Biochemist: The target is a recombinase family protein from Eubacteriales, possibly just one domain of it: MEGQKREWIYCAIDAPEDSGNTLKDQRQQLMDYAEQMGFEIAGSASDTGRQPFWERSGFCEFIESAKNGRTDILLLASLHCIGHTAMQLAQFQAMAGSLGIEVYSPMTGAMQFCQ

The starting minibinder has 72 residues: SERIEFLEILIDFLINFAADEEELRELKREFEKHFKDLEEFREAAKELLPNLSEEEIDELYRFFKFFFKVFD

In silico complex, binder last:
């Protein structure tokens, strides 16, 4: 019998405020996907603004859960929630890989990172 | 130099994003050995990664400081 995967739901926008309800829409989409996939919710967080992902309080909550062995999956709407440059995505890939975290999106399922 | 060679290894780690726990510990140890402060990191990064601005180099240094703190 397969073990149930534990997931962290992460929502993010580049704007300083969520005036367009984008975070709410991301959260609903991700919650629906998690239920569809049968994932156990390990936690959730959201961020606004343009700081690098490792400086965002919500992302750091995820990191604490992952480093303590409480999370298997990071679920997000797209990699744009994390970063926009090749360097930022490489930094994220190294972080996720080193923590043993799979990354999922509703549009792609489990993500394959560039080799 | 030995510092620049290590920085190449560190960048390759980012690109390949594969290391086991022992390798991560060694990377952390070497990082702290080779780069005592931002200025030493900048010197190596300017040579190895001349296409990065000073702001991008400083950001990369802060990322590695954060990264290795996670895996202490």
């Amino acid at each position: 019998m397969e073990g149930q995967k534990r997931e962290w739901i992460y929502c993010a926008i580049d704007a300083p405020e969520d005036s367009g309800n984008t975070l709410k829409d991301q959260r609903q989409q991700l919650m629906d996907y998690a239920e569809q996939m049968g994932f156990e919710i390990a936690g959730s967080a959201s961020d606004t603004g343009r700081q690098p992902f490792w400086e965002r309080s919500g992302f750091c909550e995820f990191i604490e859960s992952a480093k303590n062995g409480r999370t298997d999956i990071l679920l997000l709407a797209s990699l744009h929630c994390i970063g926009h440059t090749a360097m930022q995505l490489a930094q994220f890939q190294a972080m996720a890989g080193s923590l043993g975290i799979e990354v999922y999106s509703p549009m792609t399922g489990a993500m394959q990172f560039c080799q | 130099s030995e510092r620049i060679e290590f920085l190449e290894i560190l960048i390759d780690f980012l690109i390949n994003f594969a290391a086991d726990e022992e390798e991560l510990r060694e990377l952390k140890r070497e990082f702290e050995k080779h780069f005592k402060d931002l200025e030493e990191f900048r010197e190596a990064a300017k040579e190895l990664l001349p296409n990065l601005s000073e702001e991008e180099i400083d950001e990369l240094y802060r990322f590695f400081k954060f990264f290795f703190k996670v895996f202490d």

Where does it sit?

Structural biologist: On a mostly helical surface, where the target's nonpolar Trp54, Ile63, Met95 and Leu99 lie among polar residues such as Gln91 and Ser98. The binder faces it mainly with helix 4. All structures and outcomes here are computed, with no experiment behind them.

Biochemist: Imagine changing the binder's phenylalanine 17 to glycine, aspartate 37 to serine and phenylalanine 71 to histidine. How would affinity compare?

Structural biologist: Predicted affinity is higher, and all three substitutions carry forward. In helix 4, His71 keeps the old ring's contacts with target Ser98 and Leu99 and adds a hydrogen bond to Ser98. Loop residue 17 gives up target Gln93, Ala94, Phe113 and Cys114, while loop residue 37 has no steady contact either way. The hydrogen bond may help, but this design cannot assign the credit.

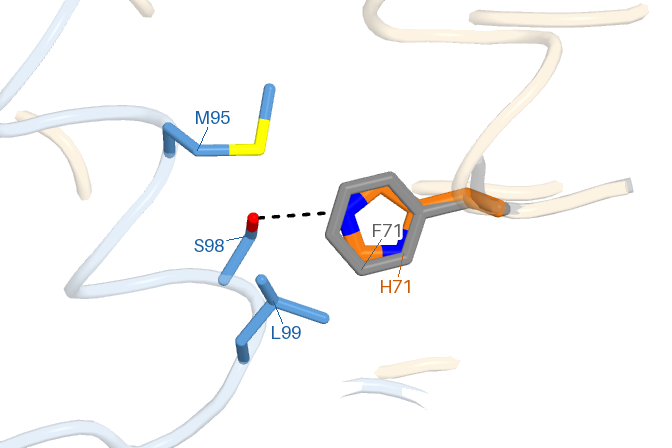
Phenylalanine 71 to histidine, with the old side chain gray, the new one orange, and target Met95, Ser98 and Leu99 blue. These views use one predicted model apiece and draw its polar contacts as dashes; some don't hold up in repeat predictions, and the text doesn't count them.

Biochemist: What's the likely effect of alanine 18 to serine?

Structural biologist: No real change in predicted binding, so alanine stays. Neither side chain at this loop position engages the target steadily, leaving the added hydroxyl little to contribute.

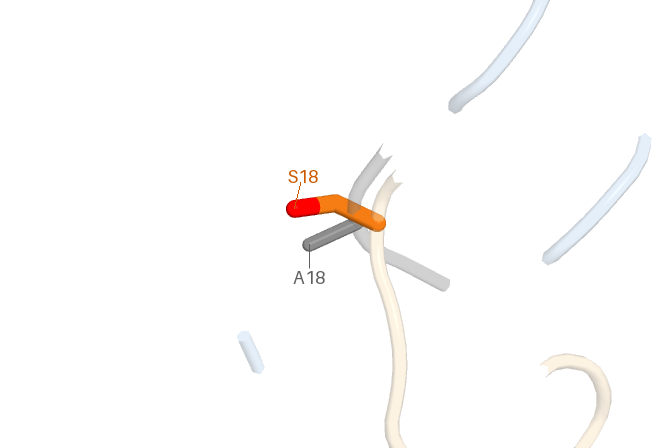
Alanine 18 to serine, with no target residue close enough to draw.

Biochemist: What do glycine 17 to phenylalanine, glutamate 21 to proline and histidine 71 to phenylalanine do to affinity?

Structural biologist: They lower it sharply in the prediction. Phe17 reaches target Ala94 and Gly97, and Phe71 adds target Met95 but loses the hydrogen bond to Ser98. Position 21 stays off the interface, though proline could disturb helix 2. Whichever is responsible, the extra nonpolar contact does not compensate.

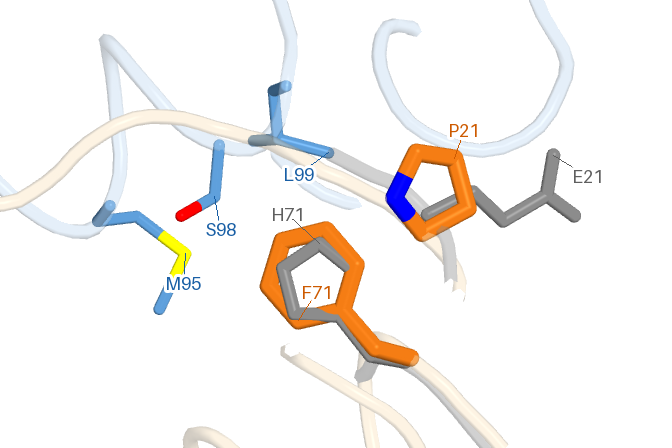
Histidine 71 to phenylalanine and glutamate 21 to proline, with target Met95, Ser98 and Leu99.

Biochemist: How would a design with leucine 14 to tyrosine, glutamate 59 to isoleucine and phenylalanine 63 to methionine compare with the best design so far?

Structural biologist: Its computed affinity is far lower, and it has no reliable placement on the target. Beforehand, Leu14 in helix 1 meets target Gln91, while in helix 4 Glu59 meets target Pro52 and Trp54, and Phe63 spans Trp54 and Gln91. All three contacts are altered together, so I cannot single one out.

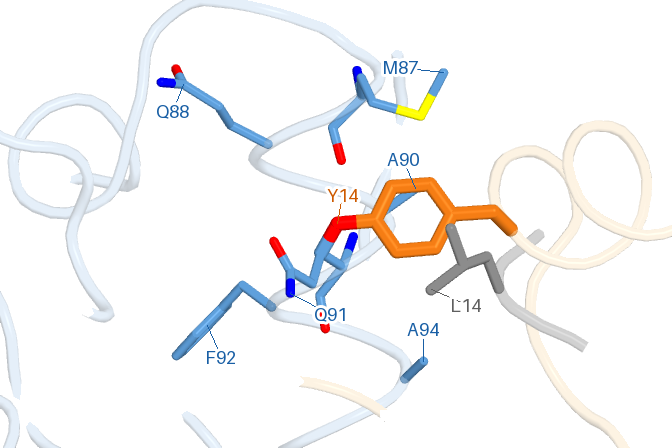
Leucine 14 to tyrosine, with target residues including Met87, Ala90, Gln91 and Ala94.

Biochemist: What should I expect from phenylalanine 67 to leucine?

Structural biologist: About the same predicted binding, so Phe67 stays. Its ring in helix 4 rests against target Met95 and Ser98. Leucine keeps only Met95, but binder Phe63 now also reaches that methionine, and binder Leu52 meets target Met87. Those adjustments may offset the smaller hydrophobic side chain.

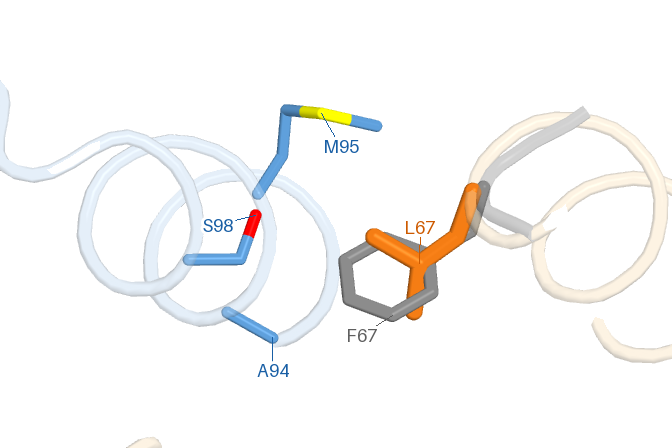
Phenylalanine 67 to leucine, with target Ala94, Met95 and Ser98.

Biochemist: What does leucine 60 to lysine do to affinity?

Structural biologist: It greatly lowers modelled affinity. Leu60 in helix 4 only grazes target Met87 and Gln91, and lysine still brushes Met87, so the contacts hardly explain it. Perhaps a charge is costly in partly buried surroundings.

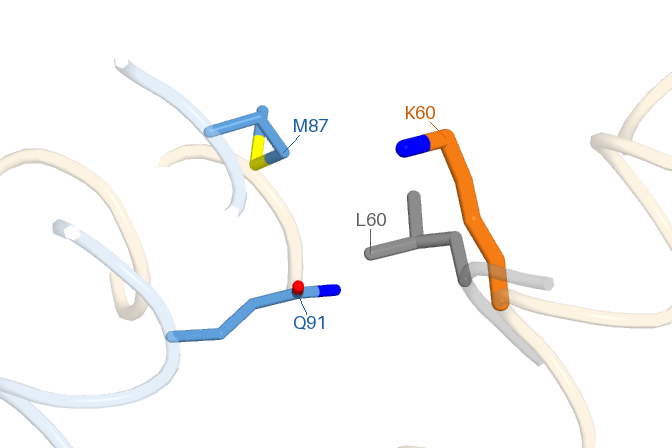
Leucine 60 to lysine, with target Met87 and Gln91.

Biochemist: Suppose the substitutions are glutamate 59 to lysine, phenylalanine 67 to glutamine and lysine 69 to isoleucine. How does affinity compare?

Structural biologist: It is predicted to be much lower, with no dependable binding arrangement. Position 59 reverses its charge beside target Pro52 and Trp54, and position 67 turns polar where it covered target Met95 and Ser98. Either could hurt, as could replacing Lys69, although that helix 4 residue has no lasting target contact.

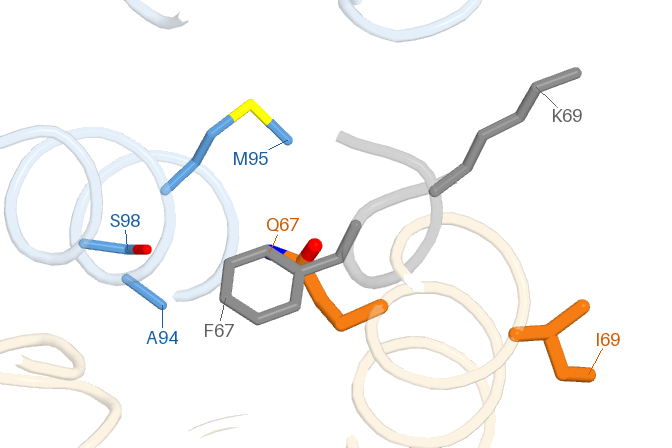
Phenylalanine 67 to glutamine and lysine 69 to isoleucine, with target Ala94, Met95 and Ser98.

Biochemist: What's the likely effect of leucine 14 to alanine?

Structural biologist: A large predicted loss in binding, and the binder's position becomes uncertain. Alanine removes the branched side chain that lies against target Gln91. I infer that this bulk fills space at the interface, and may also brace helix 1 within the binder.

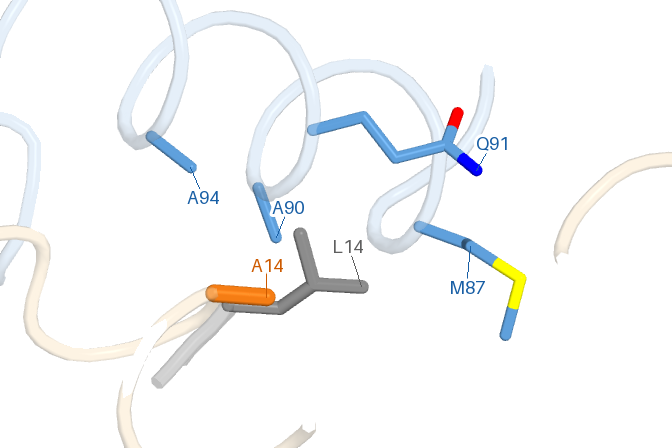
Leucine 14 to alanine, with target Met87, Ala90, Gln91 and Ala94.

Biochemist: What does phenylalanine 63 to tyrosine do?

Structural biologist: It lowers predicted affinity. The ring still contacts target Trp54 and Gln91, and its hydroxyl adds a hydrogen bond to the Gln91 backbone. That bond may not repay the cost of stripping water from the hydroxyl and fitting it into a snug space.

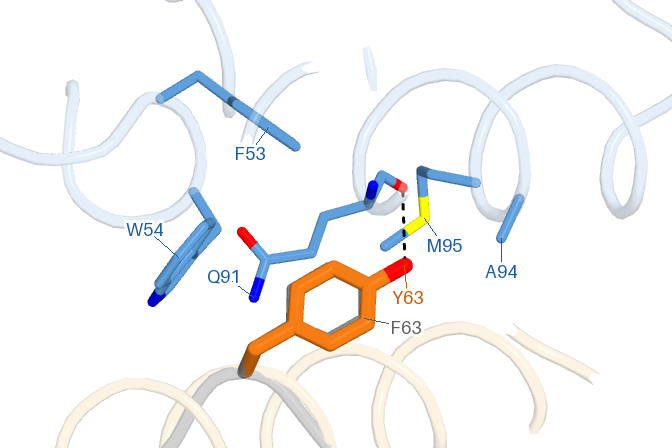
Phenylalanine 63 to tyrosine, with target Phe53, Trp54, Gln91, Ala94 and Met95.

Biochemist: Imagine the only difference is glutamate 59 to serine. How would affinity compare?

Structural biologist: Computed affinity is comparable, and Glu59 is retained. Glutamate lies along target Pro52 and Trp54, whereas the shorter serine just skims Trp54. That packing seems to contribute little in this design.

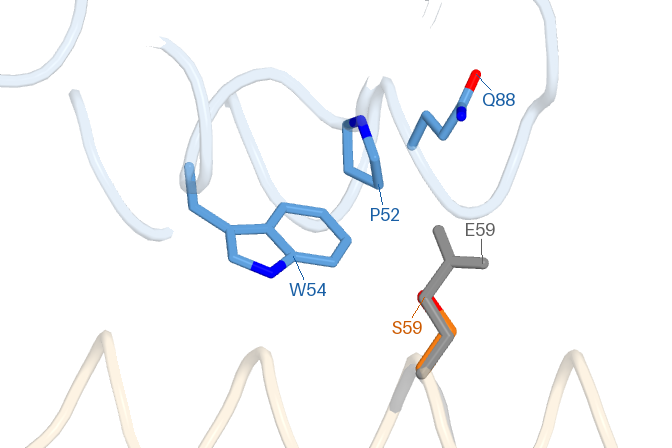
Glutamate 59 to serine, with target Pro52, Trp54 and Gln88.

Biochemist: What's the likely effect of phenylalanine 63 to methionine alone?

Structural biologist: A large loss in expected binding, with no trustworthy placement. Methionine is hydrophobic but flexible, and probably cannot replace a flat ring against target Trp54 and Gln91. This could suffice to explain the earlier design containing it, without showing that the accompanying substitutions are harmless.

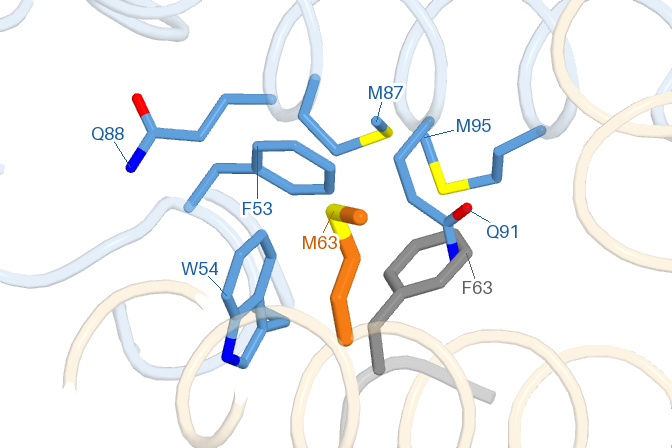
Phenylalanine 63 to methionine, with target residues including Phe53, Trp54, Gln91 and Met95.

Biochemist: What does phenylalanine 66 to valine do to affinity?

Structural biologist: It lowers it in the prediction. From helix 4, Phe66 reaches target Trp54, Cys60 and Met95. Valine retains only Trp54, and binder Val70 also loses Met95. A short side chain appears unable to span this nonpolar patch.

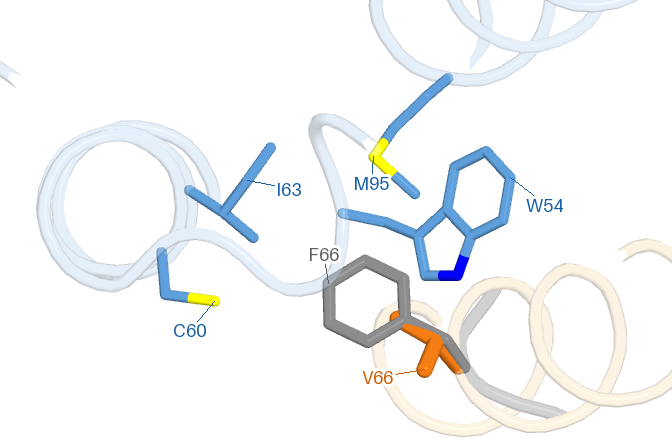
Phenylalanine 66 to valine, with target Trp54, Cys60, Ile63 and Met95.

Biochemist: How would valine 70 to isoleucine compare with the best design so far?

Structural biologist: Modelled affinity is lower. This helix 4 position keeps target Ile63 and Lys67 but trades Met95 for Leu99, while binder Phe66 loses target Cys60. Even one extra carbon may push the neighbouring packing out of place.

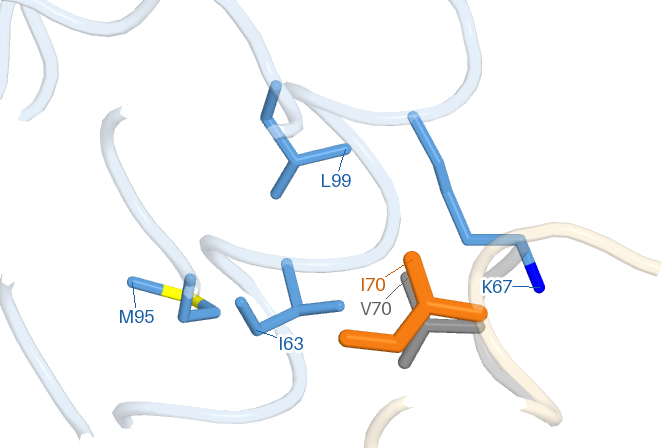
Valine 70 to isoleucine, with target Ile63, Lys67, Met95 and Leu99.

Biochemist: What should I expect from glutamate 59 to lysine, phenylalanine 63 to leucine and phenylalanine 67 to histidine?

Structural biologist: A large predicted loss in binding, leaving the new contacts uncertain. The original residues cover target Pro52, Trp54, Gln91, Met95 and Ser98. Losing the Phe63 ring is a plausible cause, given the methionine result, but the charge reversal and the more polar histidine may contribute.

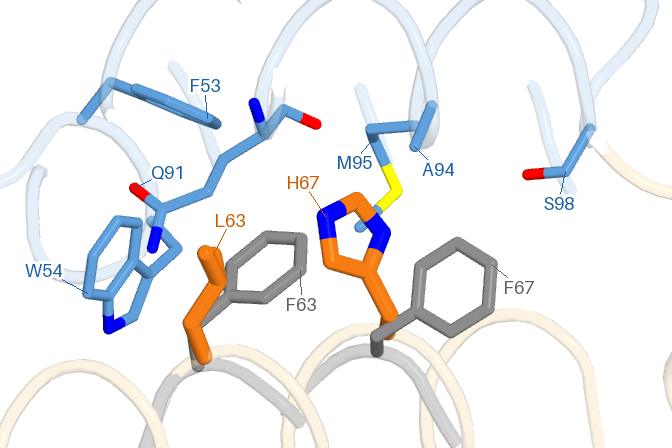
Phenylalanine 63 to leucine and phenylalanine 67 to histidine, laid onto the earlier design's pose, with target residues including Trp54, Gln91, Met95 and Ser98.

Biochemist: What does arginine 62 to glutamate do to affinity?

Structural biologist: It raises predicted affinity, making this the best design so far. Arg62 in helix 4 forms a salt bridge with target Glu55. Glutamate gives that up and settles against target Trp54, while binder Glu59 gains contact with target Met87 and a hydrogen bond to Gln88. The helix may sit more favorably this way, outweighing the lost charge pair.

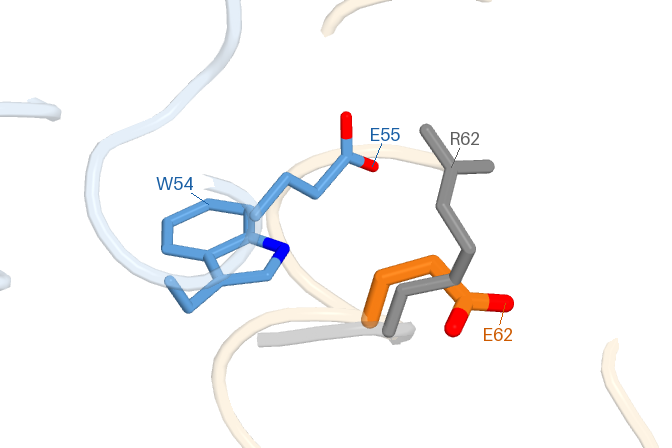
Arginine 62 to glutamate, with target Trp54 and Glu55.

Biochemist: Imagine that design differing only by histidine 71 to phenylalanine. How would it compare?

Structural biologist: Its computed affinity is lower, so His71 stays. Phenylalanine keeps target Ser98 and Leu99 and adds Met95, but its ring cannot form histidine's hydrogen bond to Ser98. With the substitution isolated, a polar ring appears more useful here than extra hydrophobic contact.

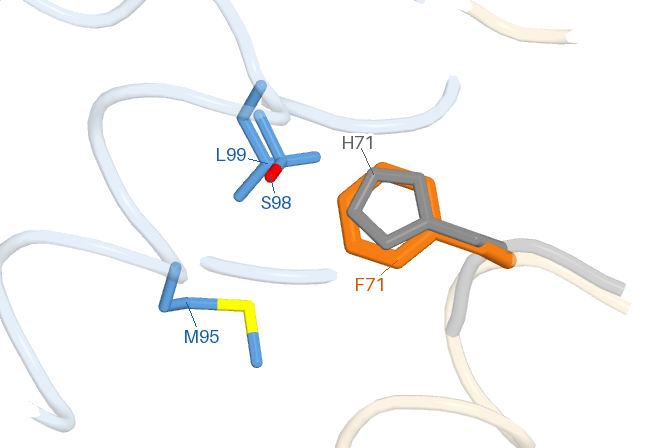
Histidine 71 to phenylalanine, with target Met95, Ser98 and Leu99.

Biochemist: What's the likely effect of leucine 24 to threonine, phenylalanine 66 to methionine and phenylalanine 67 to leucine?

Structural biologist: A large loss in modelled binding. In helix 2, Thr24 meets target Ser98 more fully than leucine does. However, Met66 keeps only target Trp54, losing Cys60, Ile63 and Met95, and Leu67 keeps only Met95. Binder Glu59 and Leu60 leave target Met87, and the bond to Gln88 disappears. Meanwhile, binder Phe13 reaches target Ala94, and binder Asn16 gains a backbone hydrogen bond to target Gln93. Removing both rings may loosen helix 4, though no substitution is isolated.

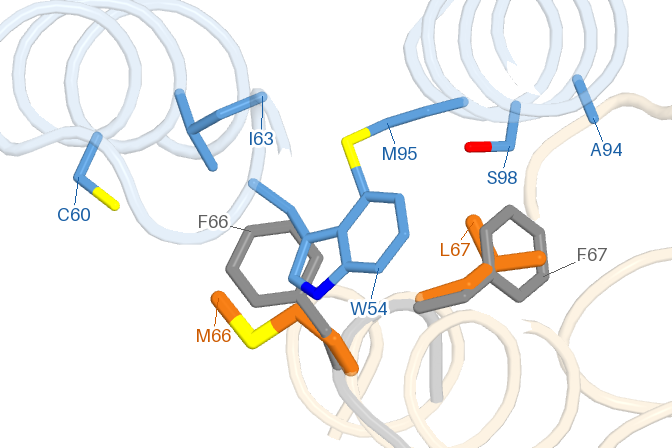
Phenylalanine 66 to methionine and phenylalanine 67 to leucine, with target residues including Trp54, Cys60, Ile63 and Met95.

Biochemist: What do asparagine 16 to histidine, glutamate 62 to asparagine and phenylalanine 63 to leucine do?

Structural biologist: They sharply lower predicted affinity, and no convincing complex emerges. Beforehand, Asn16 in helix 1 only brushes target Gln115, Glu62 meets target Trp54, and Phe63 contacts target Phe53, Trp54 and Gln91. I suspect the missing ring again, but cannot exclude the other substitutions.

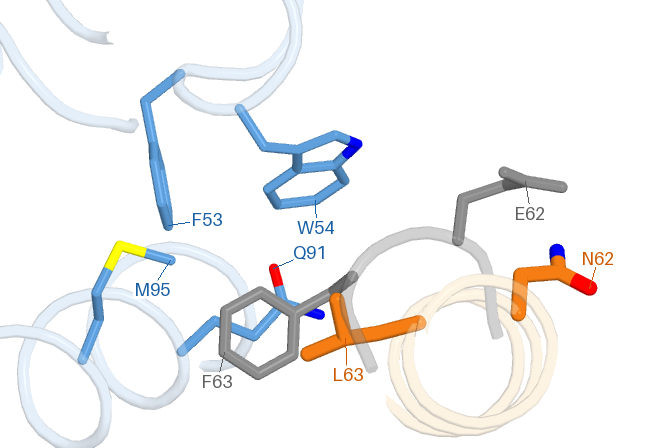
Phenylalanine 63 to leucine and glutamate 62 to asparagine, with target Phe53, Trp54, Gln91 and Met95.

Biochemist: Which design is best overall?

Structural biologist: The one carrying phenylalanine 17 to glycine, aspartate 37 to serine, arginine 62 to glutamate and phenylalanine 71 to histidine. Its predicted binding is far better than the starting design's, and its interface is modelled with confidence.

Its sequence is: SERIEFLEILIDFLINGAADEEELRELKREFEKHFKSLEEFREAAKELLPNLSEEEIDELYEFFKFFFKVHD

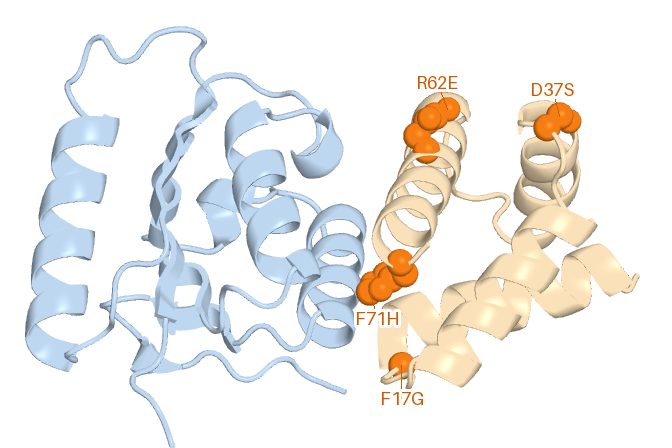
The whole final complex, with the target pale blue, the binder pale orange and side chains that differ from the start as orange spheres.

Biochemist: So what does this target want from a binder?

Structural biologist: The predictions favor a closely fitted hydrophobic face on helix 4. That means Phe63 against target Phe53, Trp54 and Gln91, Phe66 across target Trp54, Cys60, Ile63 and Met95, and a compact Val70 beside target Ile63 and Lys67. Binder position 67 accepts phenylalanine or, as a lone substitution, leucine. Leucines at binder positions 14 and 60 appear to support this face.

Around it, they favor polar residues: His71 hydrogen bonding to target Ser98, and Glu62 beside target Trp54. Binder Glu59 then reaches target Gln88, although serine is tolerated there in the design with Arg62.

They disfavor shrinking the binder's Leu14 or Phe66, putting lysine at 60, enlarging Val70, or replacing Phe63, even with tyrosine. An added hydrogen bond or a salt bridge does not by itself ensure better predicted binding, so each needs judging alongside the packing around it.